Minibinder design against the ATP synthase epsilon chain

The binder covers a face of the ATP synthase epsilon chain from Desulfurobacteriaceae that is built mostly of beta strands and their connecting loops. This surface mixes small residues and exposed phenylalanines with polar and charged side chains. The starting design, an 87-residue minibinder, meets it with several strands and a helix. All structures and binding effects here come from a model, and nothing has been tested in an assay.

Target sequence: MAGKGIPAEMKLQLASATGKHYELTVKEVYVETDDGDLGVLPGHQPEFYRISAGFVSCRTADGEEVRKLVYNGFVQVEPDVVRIGVQEIYEPGEVDVEAVEREVAELKELLTSLGEEEEARRAEVEAEIARKEKLIRKAR

Starting binder sequence: GKKTVTLTITVTDKDGKKIEEINATYESEAPDVKEEIKKQFGIKEEDIISEEESEDGKTLIVILRVSGKQDGEEKEYDMTFTIEIEN

Structure prediction before any mutation:
Amino acid sequence: MAGKGIPAEMKLQLASATGKHYELTVKEVYVETDDGDLGVLPGHQPEFYRISAGFVSCRTADGEEVRKLVYNGFVQVEPDVVRIGVQEIYEPGEVDVEAVEREVAELKELLTSLGEEEEARRAEVEAEIARKEKLIRKAR
Amino acid sequence: GKKTVTLTITVTDKDGKKIEEINATYESEAPDVKEEIKKQFGIKEEDIISEEESEDGKTLIVILRVSGKQDGEEKEYDMTFTIEIEN
Repeated sequence: MAGKGIPAEMKLQLASATGKHYELTVKEVYVETDDGDLGVLPGHQPEFYRISAGFVSCRTADGEEVRKLVYNGFVQVEPDVVRIGVQEIYEPGEVDVEAVEREVAELKELLTSLGEEEEARRAEVEAEIARKEKLIRKAR
Repeated sequence: GKKTVTLTITVTDKDGKKIEEINATYESEAPDVKEEIKKQFGIKEEDIISEEESEDGKTLIVILRVSGKQDGEEKEYDMTFTIEIEN
């Protein structure tokens, strides 16, 4: 297919580390990434992006619109498939925002207890706080 | 029975630098957790560059090569799926 025809459809493969899996035949995919919003049609050149938290939306070949909120992962784009691998996938409205806010508060407390010599651990905690805060913003 | 599965996915660049790492723990009733994960993540056998299993079968490592453009530059990455299983 490369260099000849653009396919009419592509695959969306979305999976979480918690065992959720979706495979859909789609006409388009929209993905919110750390580098900006990405709209993907069949034949799109290969790309790879990080996702801290963001919506994944698609229109299936049958015309159904599907929307998921994903947390902490990546998207790999190829001409015939979009692969998204993430820590967790939420249905709309599924995020317990108050619970995530408590997790953020606990991480901030942990951060105050880490010494200056623990730079790598501190950076990991700061990144997790940022990702969870983005999840909260997206879930509201 | 149910198995407790810890899945770690690590993305490294061609120089071995860790770009991203995610992990989670979940329960699975699948008879073959490695095959379940390959199906869930759409892993193609032709993309797998390494498969290893511990002697007790409780640790499985699958490495695959992925590629794409980032900032107009062609990039290759290794994706390592580390699967730890407890009954």

Each step mutates the current lead, initially the starting design, and is compared with it. All mutations are in the binder.

Step 1. Y26M+F41Y gives a predicted loss. In the current lead, Tyr26 on the second strand lies against the target's Ala17, Thr18 and Gly19, while Phe41 on the helix covers the target's Ala15, Ser16 and Gly85. The variant has no reliable docked position. Removing one ring or adding a hydroxyl to the other could each disturb the fit against these small residues.

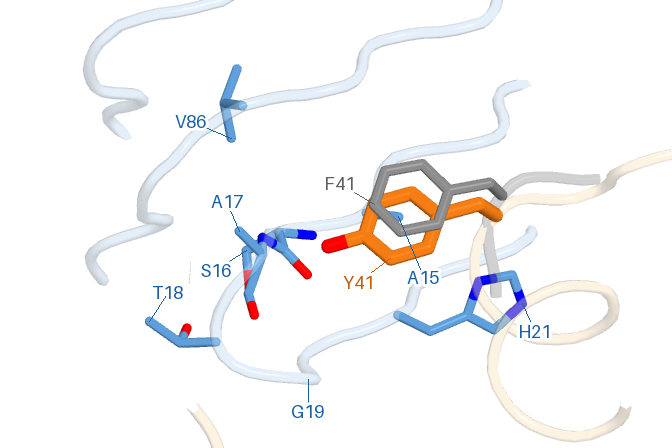
F41Y, laid onto the earlier design's pose near target Ala15, Ser16 and Ala17, with the old side chain gray, the new one orange and target residues blue. In every panel, a dashed line is a polar contact in that particular model; the text counts only contacts that most of the models share.

Step 2. Predicted affinity falls with Y26L+Y77M. Both mutations trade a ring for an aliphatic side chain, one beside the target's Ala17 to Gly19 and the other on the fifth strand, where Tyr77 rests on the target's Phe48. The model cannot place the variant with confidence, and the cost cannot be assigned to either mutation.

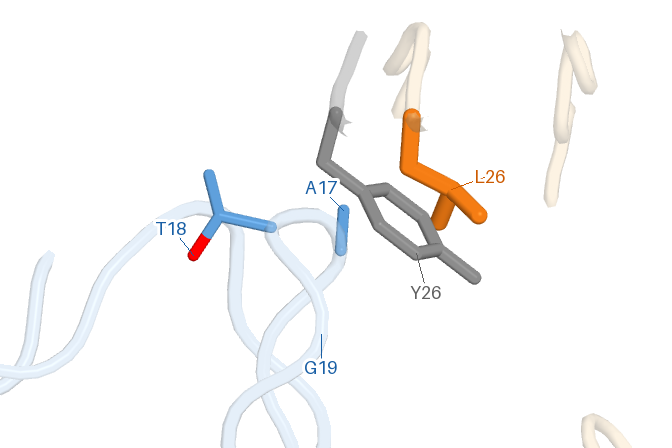
Y26L beside target Ala17, Thr18 and Gly19.

Step 3. For V11L+F41I, the predicted effect is negative. Val11 on the first strand touches the target's Phe48 and Phe74. Leucine adds bulk there, while isoleucine replaces the flat ring at binder position 41 with a branched chain. No dependable binding mode emerges, which suggests that staying hydrophobic is not enough at one or both sites.

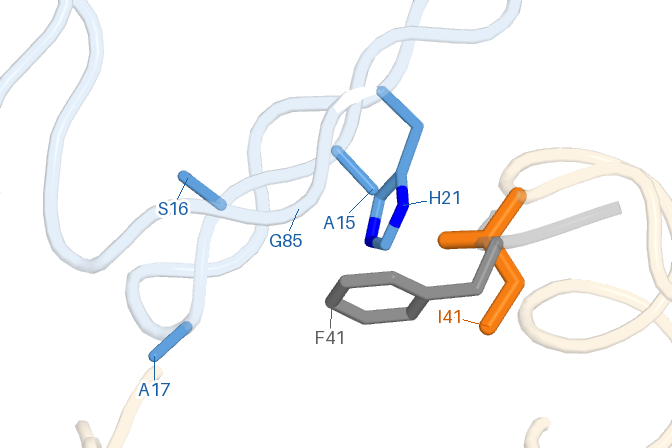
F41I near target Ala15, Ser16 and Gly85.

Step 4. I9D+Q40A brings a predicted loss. Ile9 on the first strand contacts the target's Phe74, an unfavorable neighbor for a charged aspartate. Gln40 on the helix lies against the target's Gly19 and His21 and hydrogen-bonds to the Gly19 backbone, which an alanine side chain cannot do. Either change might explain why the variant's placement is uncertain.

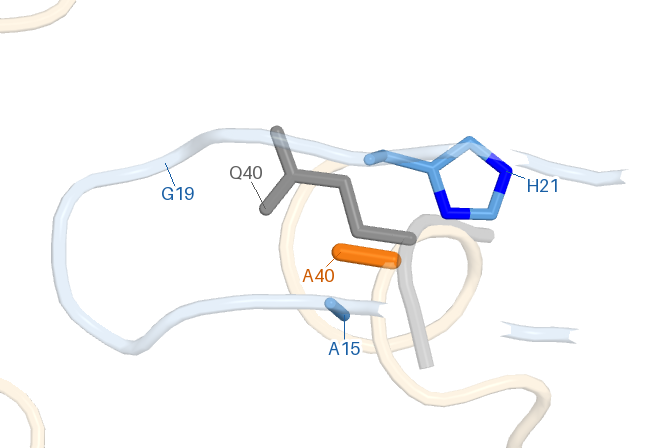
Q40A, laid onto the earlier design's pose near target Gly19 and His21.

Step 5. With E20Q, predicted affinity rises sharply. Glu20 on the second strand forms a salt bridge with the target's Arg50. Gln20 instead lies against the target's Arg50 and Gly73 and hydrogen-bonds to its Asn72. The binder's Glu21 gains a backbone hydrogen bond to Asn72 too, although its Gln40 loses contact with the target's Gly19. A neutral side chain is cheaper to shield from water and may let the strand settle more closely, outweighing the lost salt bridge. This variant becomes the current lead.

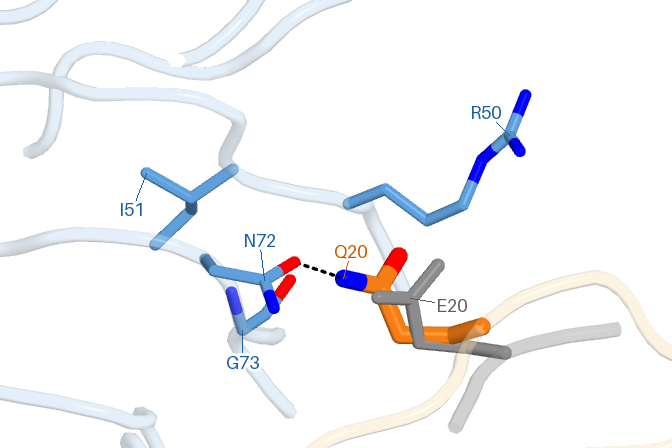
E20Q among target Arg50, Asn72 and Gly73.

Step 6. I19V+Y26F produces a large predicted loss. On the second strand, Ile19 makes a backbone hydrogen bond to the target's Arg50, whereas Val19 only leans against it. Without the hydroxyl, the ring at binder position 26 shifts from the target's Thr18 and Gly19 to Ala17 and Thr18. These conservative mutations may together unsettle the strand, but their shares are unknown.

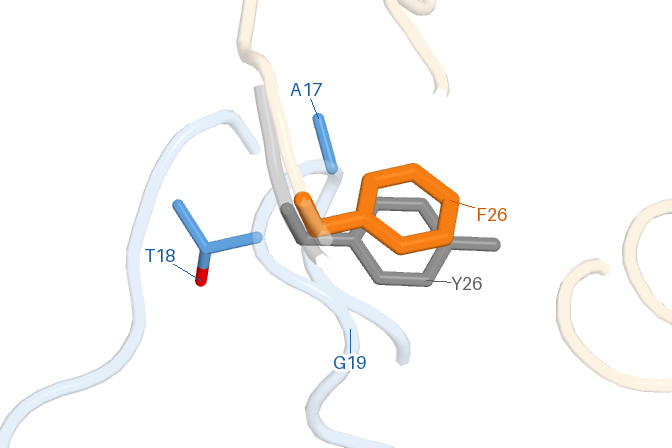
Y26F beside target Ala17, Thr18 and Gly19.

Step 7. The predicted effect of L7F+A24E is strongly negative. Phe7 on the first strand touches the target's Ala17, as Leu7 does. Glu24 on the second keeps alanine's contacts with the target's Ala17 and Thr18 and adds a hydrogen bond to its Gln87. The contacts alone do not explain the result, though crowding around Ala17 or a partly buried charge could.

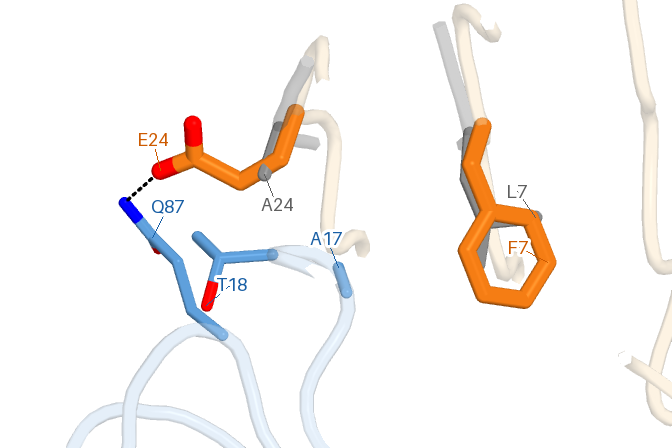
L7F+A24E around target Ala17, Thr18 and Gln87.

Step 8. Predicted affinity falls steeply with F41S. Serine is too small and polar to replace the ring over the target's Ala15, Ser16 and Gly85, and the model finds no convincing complex. Because the mutation stands alone, it points directly to Phe41, probably as an anchor that fills the space these small residues leave open.

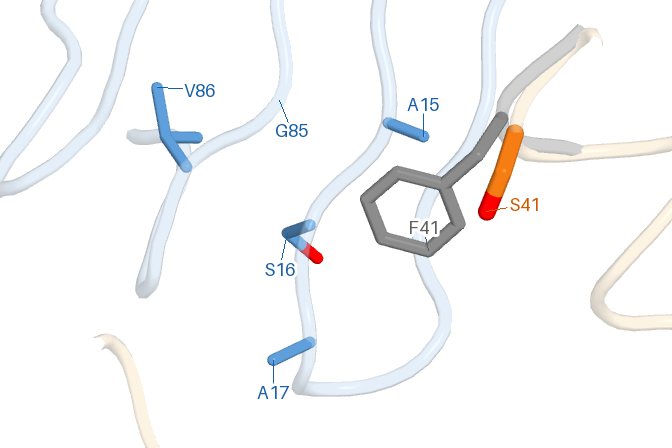
F41S, laid onto the earlier design's pose near target Ala15, Ser16 and Gly85.

Step 9. Y26R+K69I yields a predicted gain. Arg26 lies along the target's Thr18 and Gly19, as tyrosine does. On the fourth strand, Ile69 keeps lysine's backbone hydrogen bond with the target's Pro46 but not the one with Phe48. Elsewhere, the binder's Gly42 loses a backbone hydrogen bond to the target's Arg83, and the binder's Asp71 is no longer close to the target's Asp35. Relief of that repulsion may help, as may isoleucine's preference for strands, but neither mutation can be credited alone. Both are carried into the current lead.

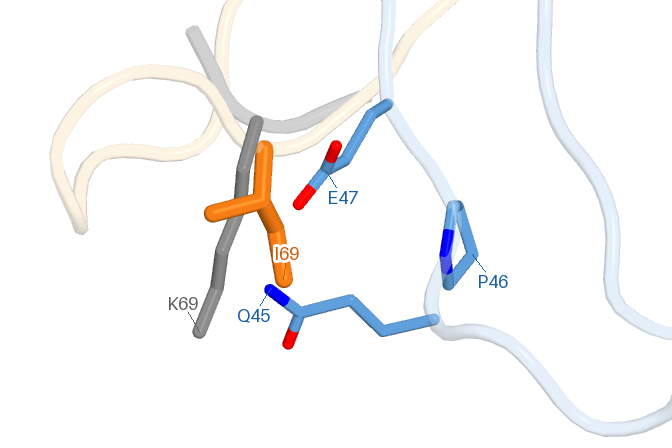
K69I beside target Gln45, Pro46 and Glu47.

Step 10. R26M has a negative predicted effect. Methionine touches the same target residues as arginine, Thr18 and Gly19, so the contacts offer no explanation. Both side chains are long and flexible, which suggests that arginine's charged, hydrogen-bonding tip suits this spot better than a nonpolar one.

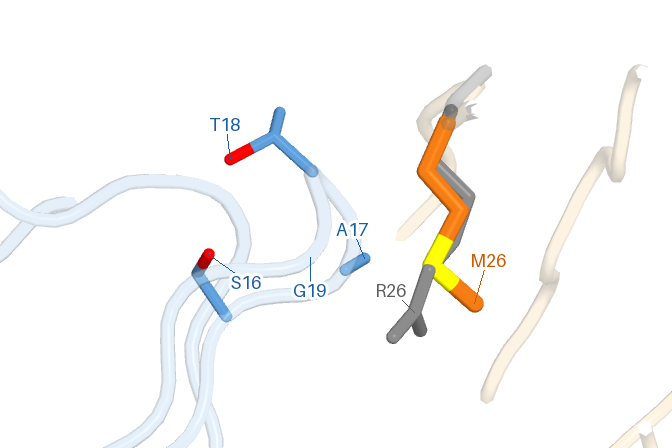
R26M beside target Thr18 and Gly19.

Step 11. V11A+F41W lowers predicted affinity. Ala11 has no consistent contact with the target, where Val11 reaches Phe48. Trp41 keeps the contacts with the target's Ala15, Ser16 and Gly85 and extends to its Ala17 and Phe74. The larger ring can evidently be accommodated, but it either fits less well or fails to make up for the missing valine.

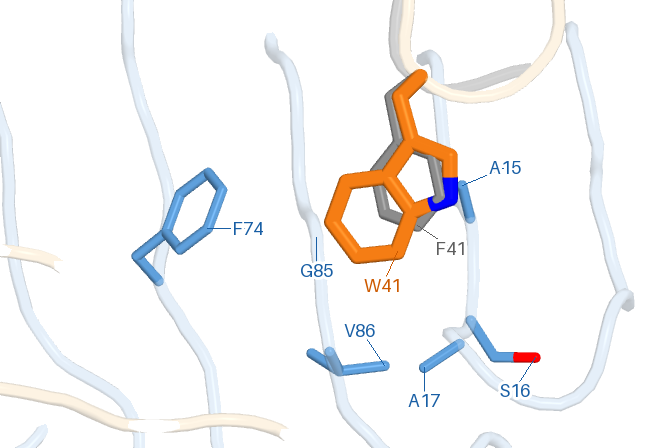
F41W among target Ala15, Ser16, Ala17, Phe74 and Gly85.

Step 12. A predicted loss follows T25D+R26E. Thr25 only grazes the target's Thr18, and Asp25 is just as marginal against Ala17 and Thr18. Glu26 retains arginine's contacts with the target's Thr18 and Gly19. With so little change in contacts, the cause may be the added negative charge or aspartate's poor fit to a strand.

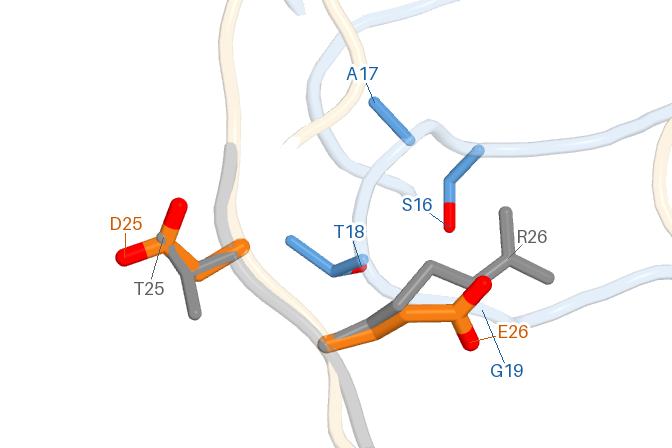
T25D+R26E beside target Ala17, Thr18 and Gly19.

Step 13. Predicted affinity falls a long way with I19T+I22K. Ile22 on the second strand nestles among the target's Asn72, Gly73, Phe74, Val86 and Gln87, and Lys22 keeps only Gln87. Thr19 still touches the target's Arg50 but lacks the backbone hydrogen bond, and the binder's Gln20 also loses its packing against Arg50. Putting a charge into the largely nonpolar site at position 22 is a plausible cause, though it is not tested alone.

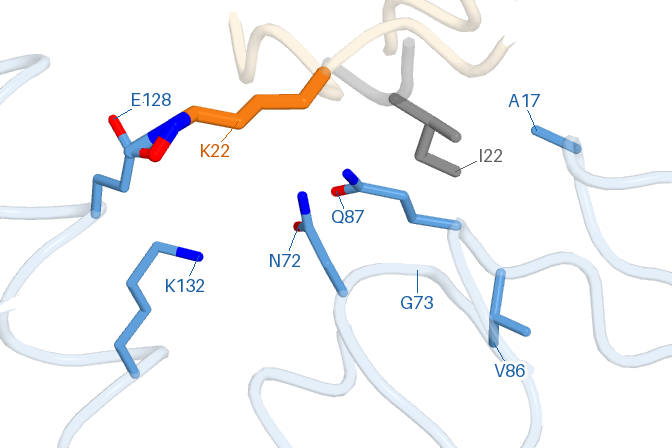
I22K near target Asn72, Gly73, Val86 and Gln87.

Step 14. Q20M+Q40W leaves predicted affinity about the same. Met20 gives up the target's Arg50 and the hydrogen bond to Asn72, lying against Gly73 and Phe74 instead. Trp40 loses glutamine's hydrogen bond to the target's His21 but covers both His21 and Gly19. The binder's Arg26 loses contact with Gly19, while its Gly42 regains the backbone bond to the target's Arg83. New packing may offset the lost polar contacts, or one mutation may mask the other. The current lead is unchanged.

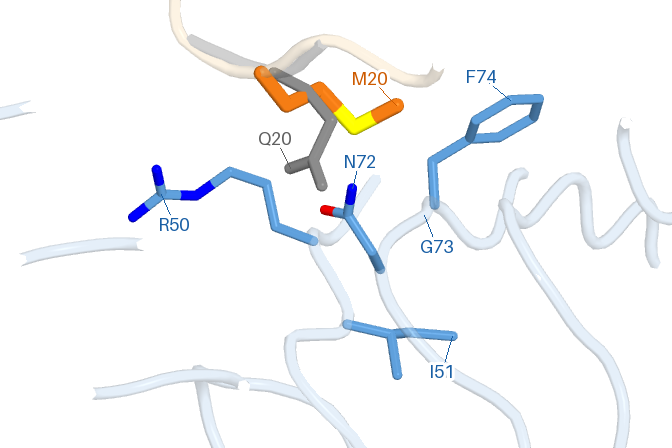
Q20M among target Arg50, Asn72, Gly73 and Phe74.

Step 15. F41K causes a large predicted loss. The variant has no trustworthy position on the target. Lysine is long, but it lacks a flat face to lay over the target's Ala15, Ser16 and Gly85, and none of these residues can balance its charge.

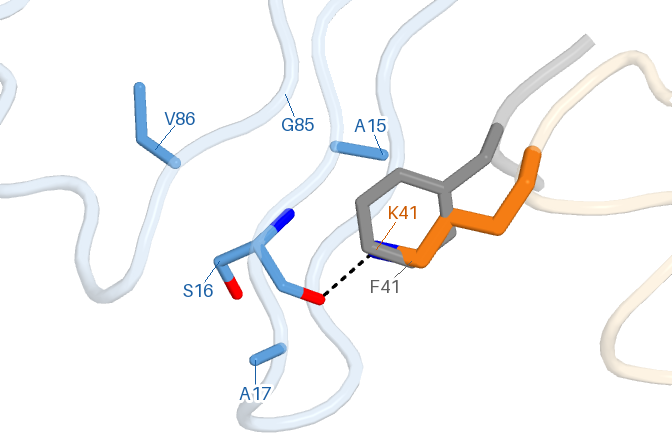
F41K near target Ala15, Ser16 and Gly85.

Step 16. For K18R+R26E, predicted affinity falls. Lys18, in a binder loop, forms a salt bridge with Glu124 on a target helix, while Arg18 holds no lasting contact despite having the same charge. Glu26 touches the target's Thr18 but not Gly19. Both variants containing R26E fare worse, which hints that an acid is unsuitable there, although the lost salt bridge may also matter.

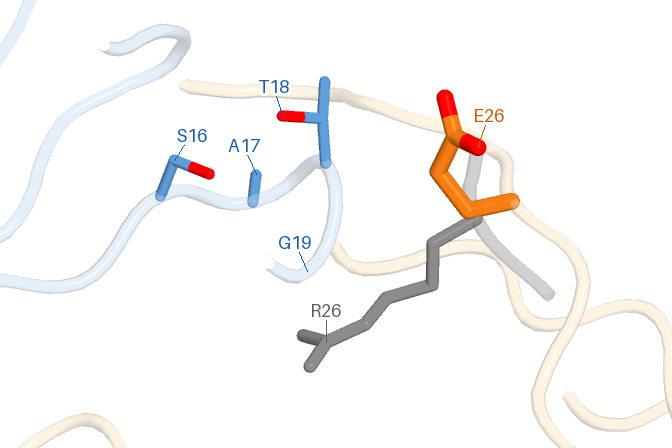
R26E beside target Thr18 and Gly19.

Step 17. R26T+F41M has a strongly negative predicted effect. The short Thr26 only brushes the target's Ala17 and Thr18. Met41 keeps the target's Ala15 but loses Ser16 and Gly85. Both mutations thin the cover over the same stretch of target, which probably accounts for the result.

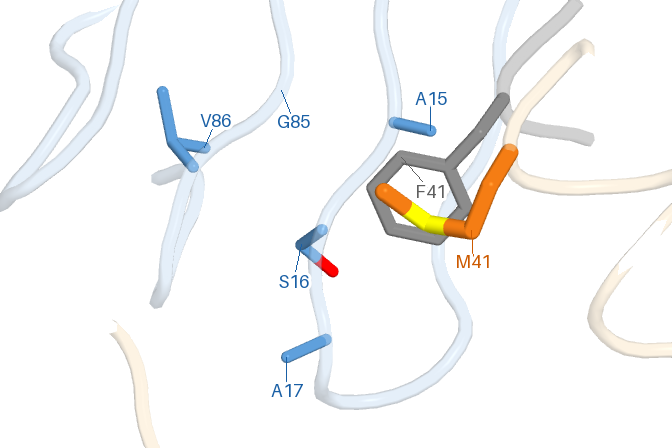
F41M near target Ala15, Ser16 and Gly85.

The best design overall is the lead from step 9, carrying E20Q+Y26R+K69I. Its predicted binding is far better than that of the starting design, and its interface is modelled with confidence.

Final binder sequence: GKKTVTLTITVTDKDGKKIQEINATRESEAPDVKEEIKKQFGIKEEDIISEEESEDGKTLIVILRVSGIQDGEEKEYDMTFTIEIEN

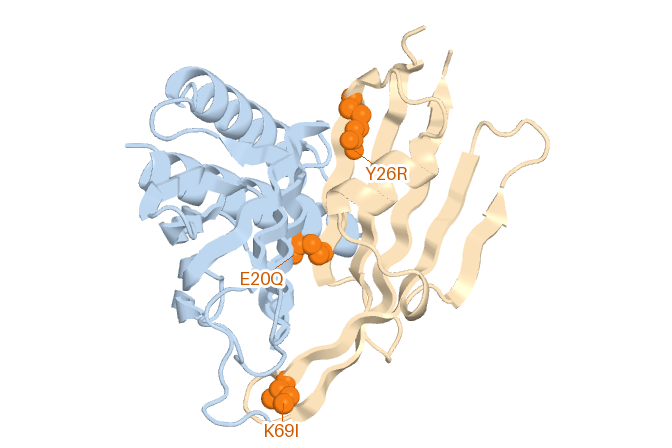
The whole final complex, with the target pale blue, the binder pale orange and the side chains that differ from the start as orange spheres.

The predictions favor a binder that covers the target's small residues with well-fitted nonpolar side chains. The clearest case is Phe41 over the target's Ala15, Ser16 and Gly85. Serine or lysine there causes a large predicted loss, and no variant with another replacement matches its parent. The binder's Ile22 fills the site beside the target's Phe74 and Val86, while its Val11, Val66, Tyr77 and Met79 gather around the target's Phe48. Leu7 and Ala24 make a compact cover for the target's Ala17. Support for these residues comes from modelled contacts and paired mutations, so it is less direct.

At the polar parts of the site, the predictions favor a neutral residue at binder position 20, with glutamine much preferred to glutamate even beside the target's Arg50. Arginine is favored over methionine at position 26, along the target's Thr18 and Gly19, and Ile69 accompanies it in the best design. Also worth keeping are the backbone hydrogen bonds from binder positions 19, 21 and 69 to the target's Arg50, Asn72 and Pro46, and the salt bridge from the binder's Lys18 to the target's Glu124. The changes to avoid are losing the ring at binder position 41, putting charges into the nonpolar contacts, and adding acids at positions 24 to 26.